Side chains at the interface of a minibinder with MraZ

The starting design was a helical minibinder of 72 residues, modelled against the transcriptional regulator MraZ from Azospirillaceae.

Target sequence: MAVFLSTYLNKVDKKGRVSVPSQFRTVLAKQSPEGTATGLVVFRSLQFSALEACSPEHMEKLAADLEQMDISAEERDLYEMTIFGDSVQLPVDGDGRILLPQDLMDYAGITEQASFVGRSKTFQIWEPGAYQARVEEARAQSRASGISLSSISSARRAAASPSKD

Starting binder sequence: MSKKEVKKIYKESLKEQKKAIKEGAPISELNRLVLEFQKKGAKAYGNRKLYKLFAKYNRKLIKKRRKYQKQQ

A model of the two together, with the target as the first chain:
Amino acid sequence: MAVFLSTYLNKVDKKGRVSVPSQFRTVLAKQSPEGTATGLVVFRSLQFSALEACSPEHMEKLAADLEQMDISAEERDLYEMTIFGDSVQLPVDGDGRILLPQDLMDYAGITEQASFVGRSKTFQIWEPGAYQARVEEARAQSRASGISLSSISSARRAAASPSKD
Amino acid sequence: MSKKEVKKIYKESLKEQKKAIKEGAPISELNRLVLEFQKKGAKAYGNRKLYKLFAKYNRKLIKKRRKYQKQQ
């Protein structure tokens, strides 16, 4: 199983083109069916002005997971509209670049640089300064809350993910 | 929340940003100010008019921070 690790900083040109990190492209390619072009689905984060990104195949899993949720019809409609209906599928070109739509760049505050942030099964795309502030915030929160690797192992027998800084 | 309230939030954020710049604050403080503004913008996502106004103001705050950062 391949996962998205680490944080990478890439320049965004004036048209909104930005390289997807080669390490992330490798994970996306491993998730793509043979004989298909590597694709990327991007949607808006509901918690932060940042973007969520994953393979089309992961979106299918997310849709299946949503179907299994015990939620009201109204809640299901909101998930479907915001995550699936508002998403865009972007091709990764031969140079490993995507073209971020201006609406998504505006939402995330992305202008000349973007941070690509691994989140295990998915990744995020952030305005770099906002992401740095979020890291500092999360580190302070982690020390107060007592999060640990042993807690992850005790709760599940799934493979552990390394902590990221 | 109204457009007037969004504008007030922006003016308060801009005032803090200008003060931080005048005082020679580290870039981490300006990053924190942008994140705090963005958190408020994310809460407005369900209201398209308000969200678009937040995005416009957020771009202005980020542009000013970028100018300051290049001068450091």

All structures and binding effects described here were computed, and none was measured.

The binder sat on the target through helices 2 and 3. On helix 2, L35, K39 and A42 gathered around target F48, while Q38 hydrogen-bonded with target S49 and A108. Y45, in the following loop, lay against target R44 and Y107, among others. On helix 3, R59, R65 and R66 formed salt bridges with target D106, E127 and E112, respectively. Each mutant was made by editing the running best binder, initially this design.

1. With Q38A and Y51F in place, predicted binding was far weaker than for the starting design. Binder Q38 had hydrogen-bonded to the backbone of target A108, and binder Y51 to that of target D103 and Y107. Neither new side chain could make such bonds, and the mutant had no reliable placement.

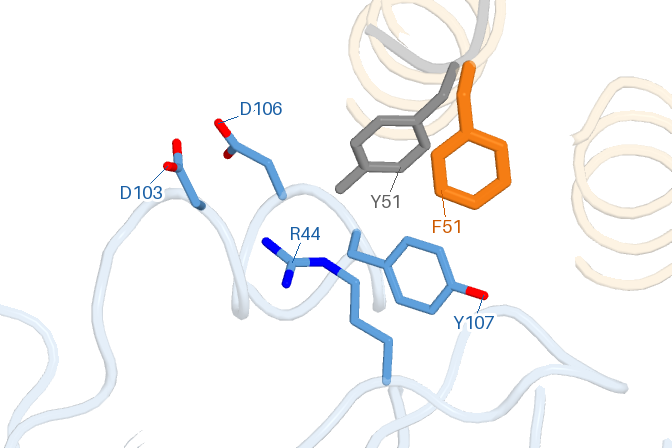
Y51F overlaid on the earlier pose, with the old side chain gray, the new one orange, and target R44, D103, D106 and Y107 blue. Only one of the repeated predictions is pictured each time, with dashes for its possible hydrogen bonds; the description keeps to bonds found in a majority of the models.

2. L35V and Q38G led to a large predicted loss in binding. Binder L35 had rested against target F48, A133 and R134, and binder Q38 against target S49. No dependable complex emerged. Both replacements are smaller and less favorable in a helix, so either could have been responsible.

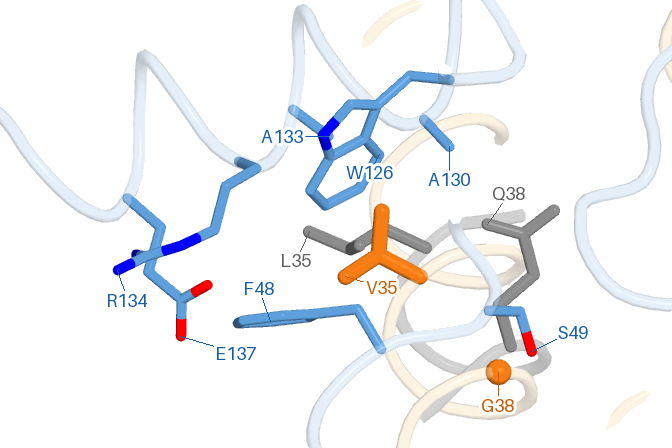
L35V and Q38G near target F48, S49, A133 and R134.

3. There was reason to expect that R65Y made binding far weaker. Binder R65 had paired with target E127, and the mutant could not be positioned with confidence. Neutral tyrosine cannot form a salt bridge, which suggested that the charge mattered here.

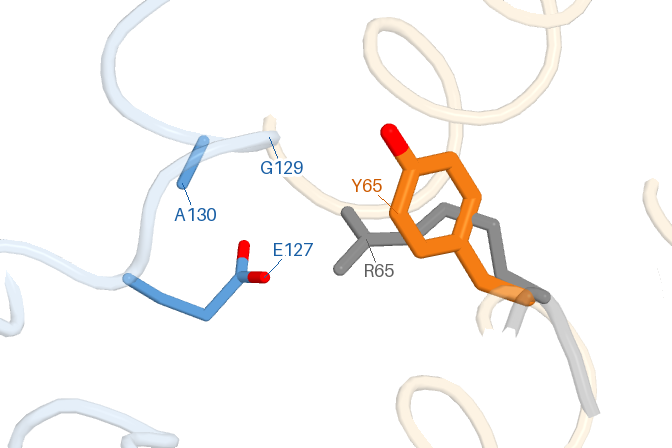
R65Y overlaid on the earlier pose, near target E127, G129 and A130.

4. Incorporating K39E and Y51F was predicted to reduce affinity sharply. Binder K39 had touched target F48 and paired with target E137. The edits reversed that lysine's charge and removed the hydroxyl of binder Y51. With no trustworthy pose, their effects could not be separated.

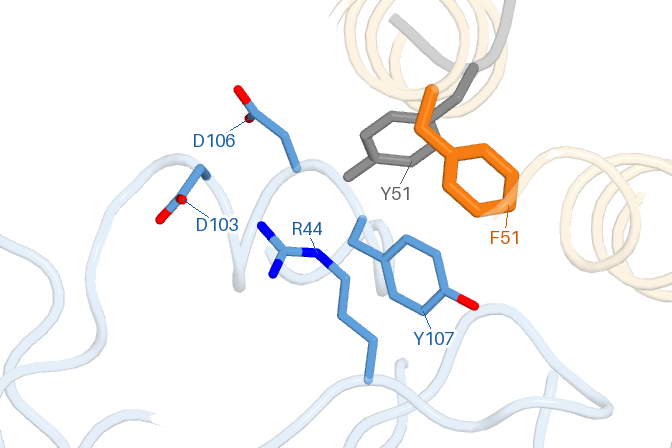
Y51F among target R44, D103, D106 and Y107.

5. With E36R and K70R in place, modelled binding was far weaker than for the running best. Binder E36 had sat near the like charge of target E137, and binder K70 had only grazed target E112. Relieving repulsion should ordinarily help, yet no convincing complex formed. The contacts did not explain this result.

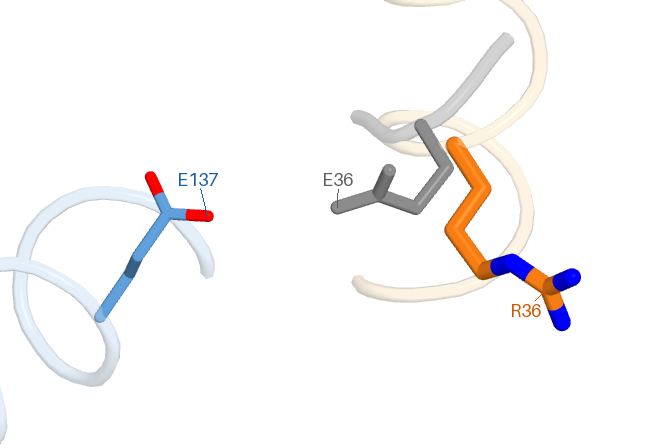
E36R overlaid on the earlier pose, beside target E137.

6. The computed consequence of L35I and Y51Q was a large loss in binding. Isoleucine changed the shape that had fitted target F48, A133 and R134, while glutamine removed the ring that had lain against target Y107. Either might have disturbed packing, but the new pose was too uncertain to tell.

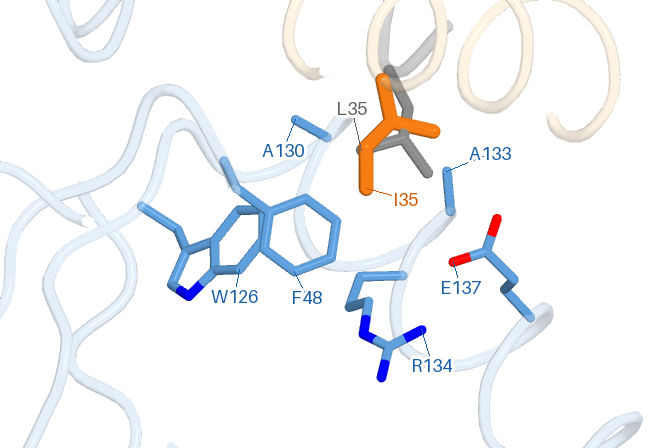
L35I among target F48, A130, A133 and R134.

7. Q38Y and A55S were expected to make binding far weaker. Binder Q38 had fitted beside target S49 and A108, and binder A55 against target D106. The mutant found no reliable pose, perhaps because tyrosine was too bulky or because serine was less suited to the helix.

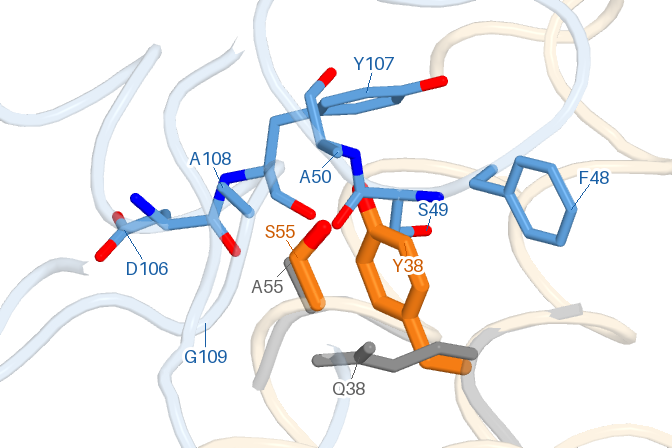
Q38Y and A55S overlaid on the earlier pose, near target S49, D106 and A108.

8. Incorporating R66N was predicted to boost affinity. Binder R66 had formed a salt bridge with target E112, whereas N66 made no lasting contact at this stage. The contacts therefore did not account for the gain. This mutant became the running best.

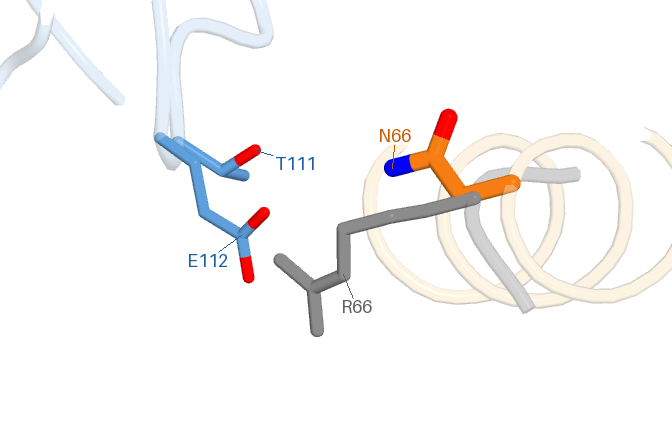
R66N beside target T111 and E112.

9. With A42N and Y51F in place, predicted binding was stronger than for the running best. Binder position 42 traded contact with target F48 for a hydrogen bond to target S49. Binder Y51 had by now been bonding to target R44; F51 lost that bond but stayed against target Y107 and added D106. Both edits were carried forward, though neither could be credited alone. Y51F, present in mutants 1 and 4, was evidently tolerable in different company.

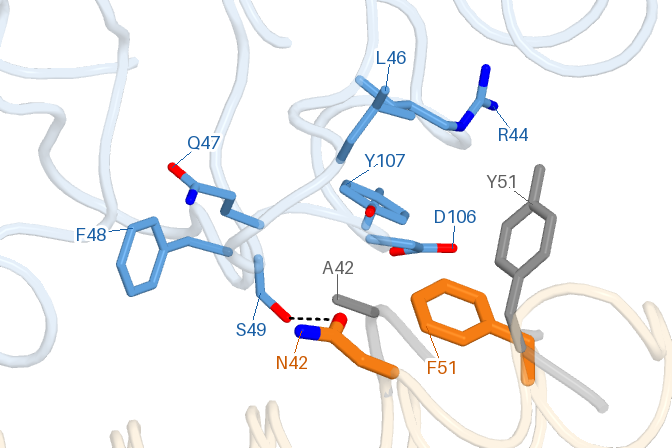
A42N and Y51F near target R44, F48, S49, D106 and Y107.

10. N31A brought a large computed loss in binding. Binder N31 had rested on target G129, and the mutant had no well-defined placement. Glycine offers no side chain to meet, so alanine may have been too short to reach it.

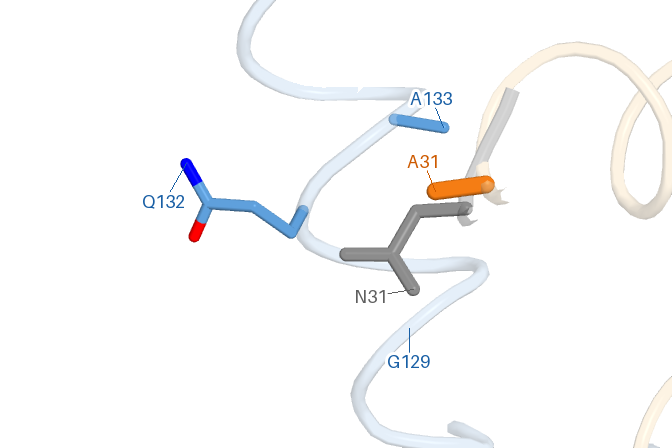
N31A near target G129, Q132 and A133.

11. There was reason to expect that Q38M made binding far weaker. Methionine is about as long as glutamine but lacks the amide that had bonded to the backbone of target A108. No dependable pose remained, suggesting that length alone was insufficient here.

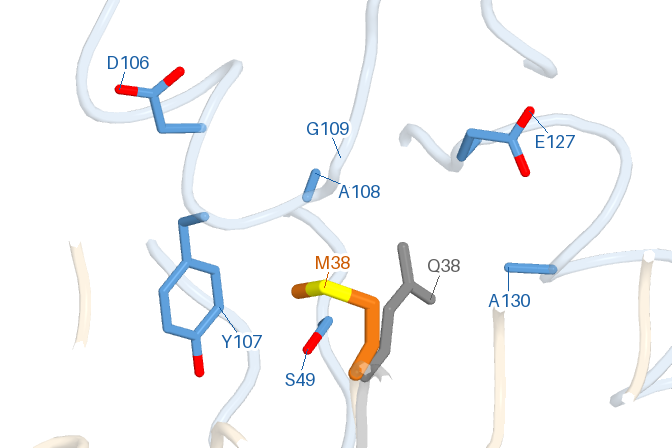
Q38M overlaid on the earlier pose, near target S49, Y107 and A108.

12. Incorporating Q38S and N42E was predicted to reduce affinity. Both original residues had hydrogen-bonded with target S49. Binder S38 now only brushed it, binder E42 scarcely reached target Q47, and binder F51 lost contact with target D106. A loosened polar network was the likely cause.

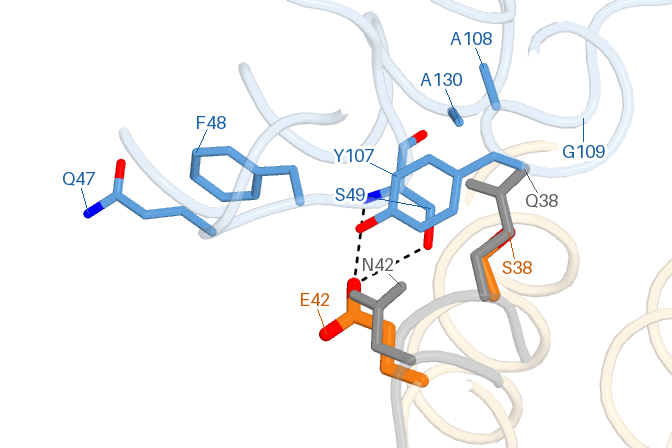
Q38S and N42E near target Q47, S49 and A108.

13. With Q38W and R59N in place, computed binding was far weaker than for the running best. A large ring replaced the amide beside target S49 and A108, and the binder lost the arginine that had paired with target D106 and touched T111. Either edit could explain why no credible complex emerged.

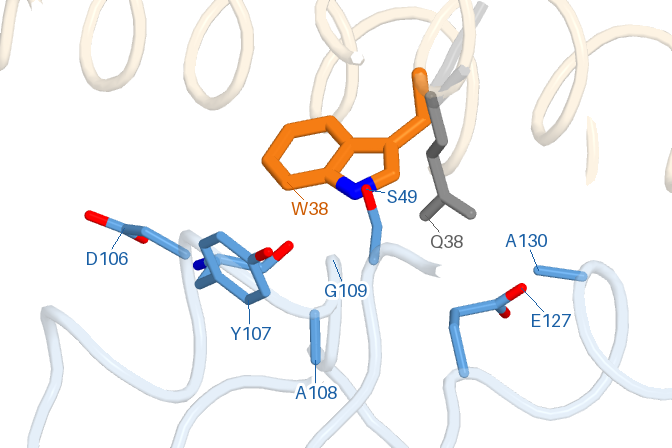
Q38W overlaid on the earlier pose, near target S49, Y107 and A108.

14. For N58L, the prediction was a large loss in binding. Binder N58 had hardly met target G109, whereas L58 packed against it, and binder Q38 gained a hydrogen bond to the backbone of target S49. These apparently favorable contacts left the loss unexplained.

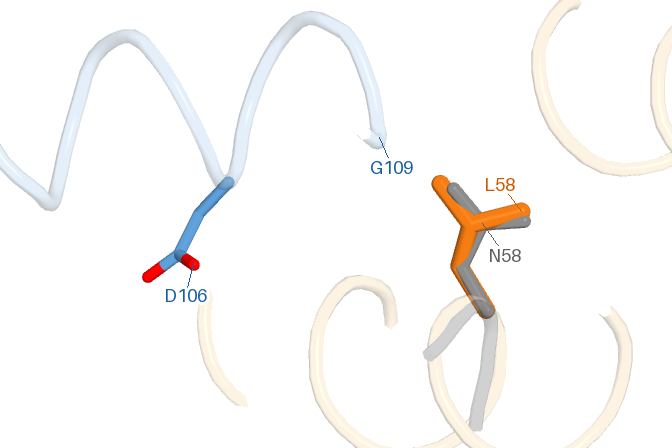
N58L beside target D106 and G109.

15. Q38S alone was expected to make binding far weaker. Binder S38 kept its backbone hydrogen bond to target S49 but no longer reached target A108. Binder N42 also lost its bond to target S49, and binder F51 its contact with target D106. The glutamine therefore seemed to help seat other residues.

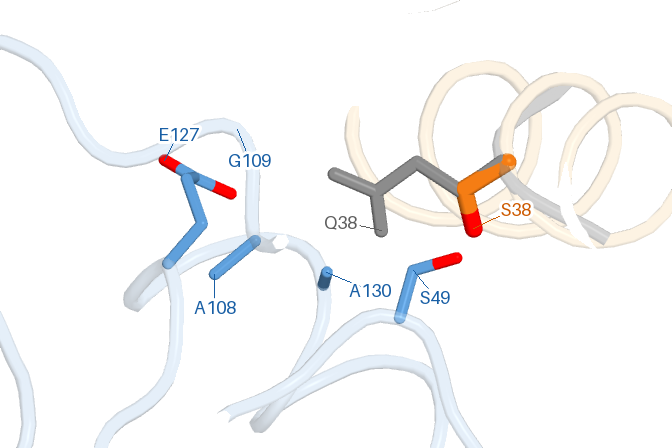
Q38S near target S49, A108 and G109.

16. Incorporating A20M and K39E was predicted to boost affinity. Binder position 20, on helix 1, had no persistent target contact before or after. Position 39 gave up its salt bridge with target E137 and only skimmed target S49. Meanwhile, binder Q38 gained hydrogen bonds to the backbone of target S49 and Y107, binder L35 exchanged target R134 for A130, and binder I62 left target E127. The binder may have settled into a better fit, though neither edit was tested alone. Both were carried forward.

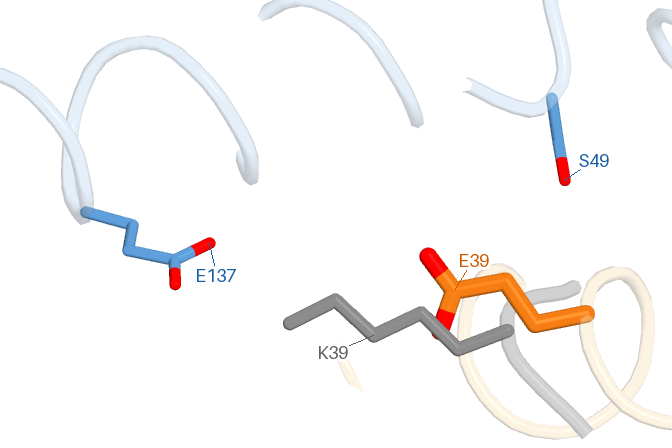
K39E with target S49 and E137.

17. With N31L and N42T in place, predicted binding was far weaker than for the running best. Binder N31 had touched target G129, and binder N42 had been bonding to target S49 and the backbone of Y107. The mutant's placement was unreliable. Threonine may have been too short for those bonds, but leucine could also have contributed.

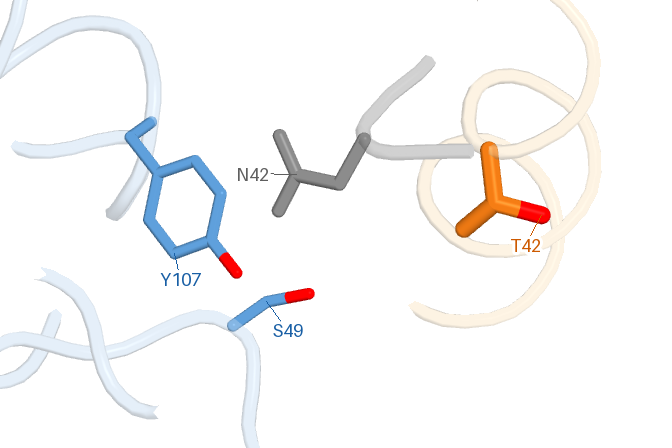
N42T overlaid on the earlier pose, beside target S49 and Y107.

18. N31Q and I62H produced a large modelled loss in binding. Binder Q31 stayed on target G129, while binder H62 kept target G109 and added T111 and E127. However, binder Q38 lost its bond to the backbone of target S49, and binder Y45 and R59 lost packing with target Y107 and T111, respectively. The larger side chains may have nudged the interface out of register.

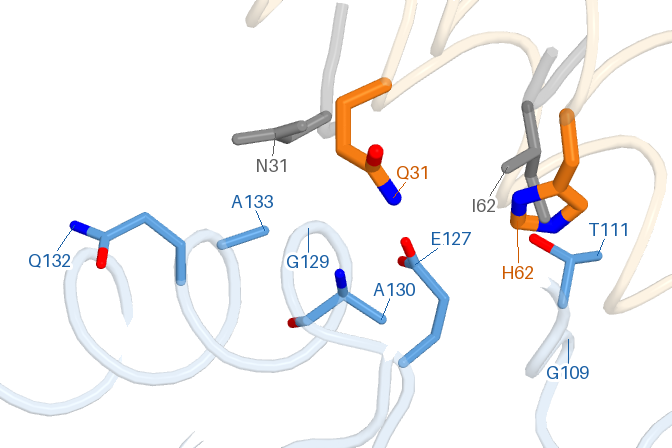
I62H and N31Q near target G109, T111, E127 and G129.

19. There was reason to expect that N31Y and Q38M made binding weaker. Binder Y31 kept target G129 and added Q132, and binder I62 regained target E127. Binder M38 lay against target S49 and A108 without glutamine's hydrogen bonds to the target backbone. The added packing apparently did not make up for them.

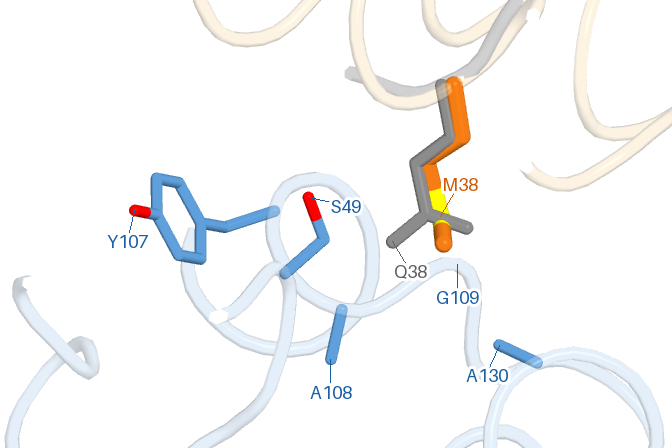
Q38M near target S49, Y107 and A108.

The best design overall was mutant 16, carrying A20M, K39E, A42N, Y51F and R66N. It was predicted to bind far better than the starting design, and its interface was modelled with confidence.

Final binder sequence: MSKKEVKKIYKESLKEQKKMIKEGAPISELNRLVLEFQEKGNKAYGNRKLFKLFAKYNRKLIKKRNKYQKQQ

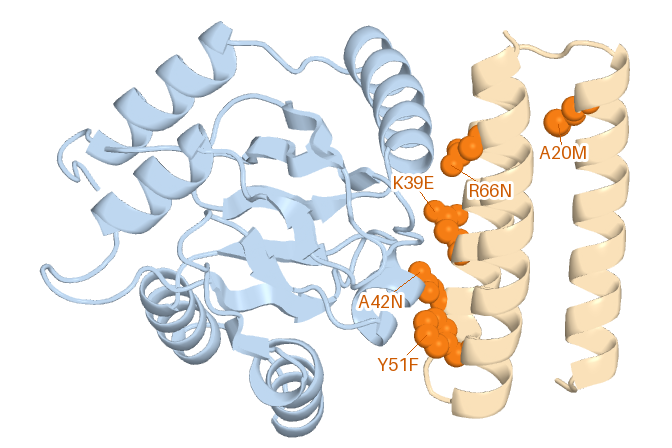
The whole final complex, with the target pale blue, the binder pale orange, and side chains that differ from the start as orange spheres.

The predictions favored a binder with amide side chains at the center of its interface. Binder Q38 bonded to the backbone of target S49, Y107 and A108, and binder N42 to target S49 and the backbone of Y107. Every mutant that replaced Q38 fared worse, whether the substitute was small, similar in length or aromatic.

Around this center, the favored binder had asparagine at 31 against target G129, leucine at 35 against target A130 and A133, and aromatic rings at 45 and 51 against target Y107, with Y45 also bonding to target R44. A small alanine at 55 met target D106, and isoleucine at 62 met target G109. Arginines at 59 and 65 paired with target D106 and E127. Not every salt bridge was needed, however: the best design had glutamate at 39 and a neutral asparagine at 66, which in the final complex hydrogen-bonded to target E112.

Besides replacing Q38, the edits that the predictions most clearly discouraged were alanine at binder position 31, leucine at 58 and tyrosine at 65. They favored preserving the central hydrogen bonds over adding bulk for extra contact.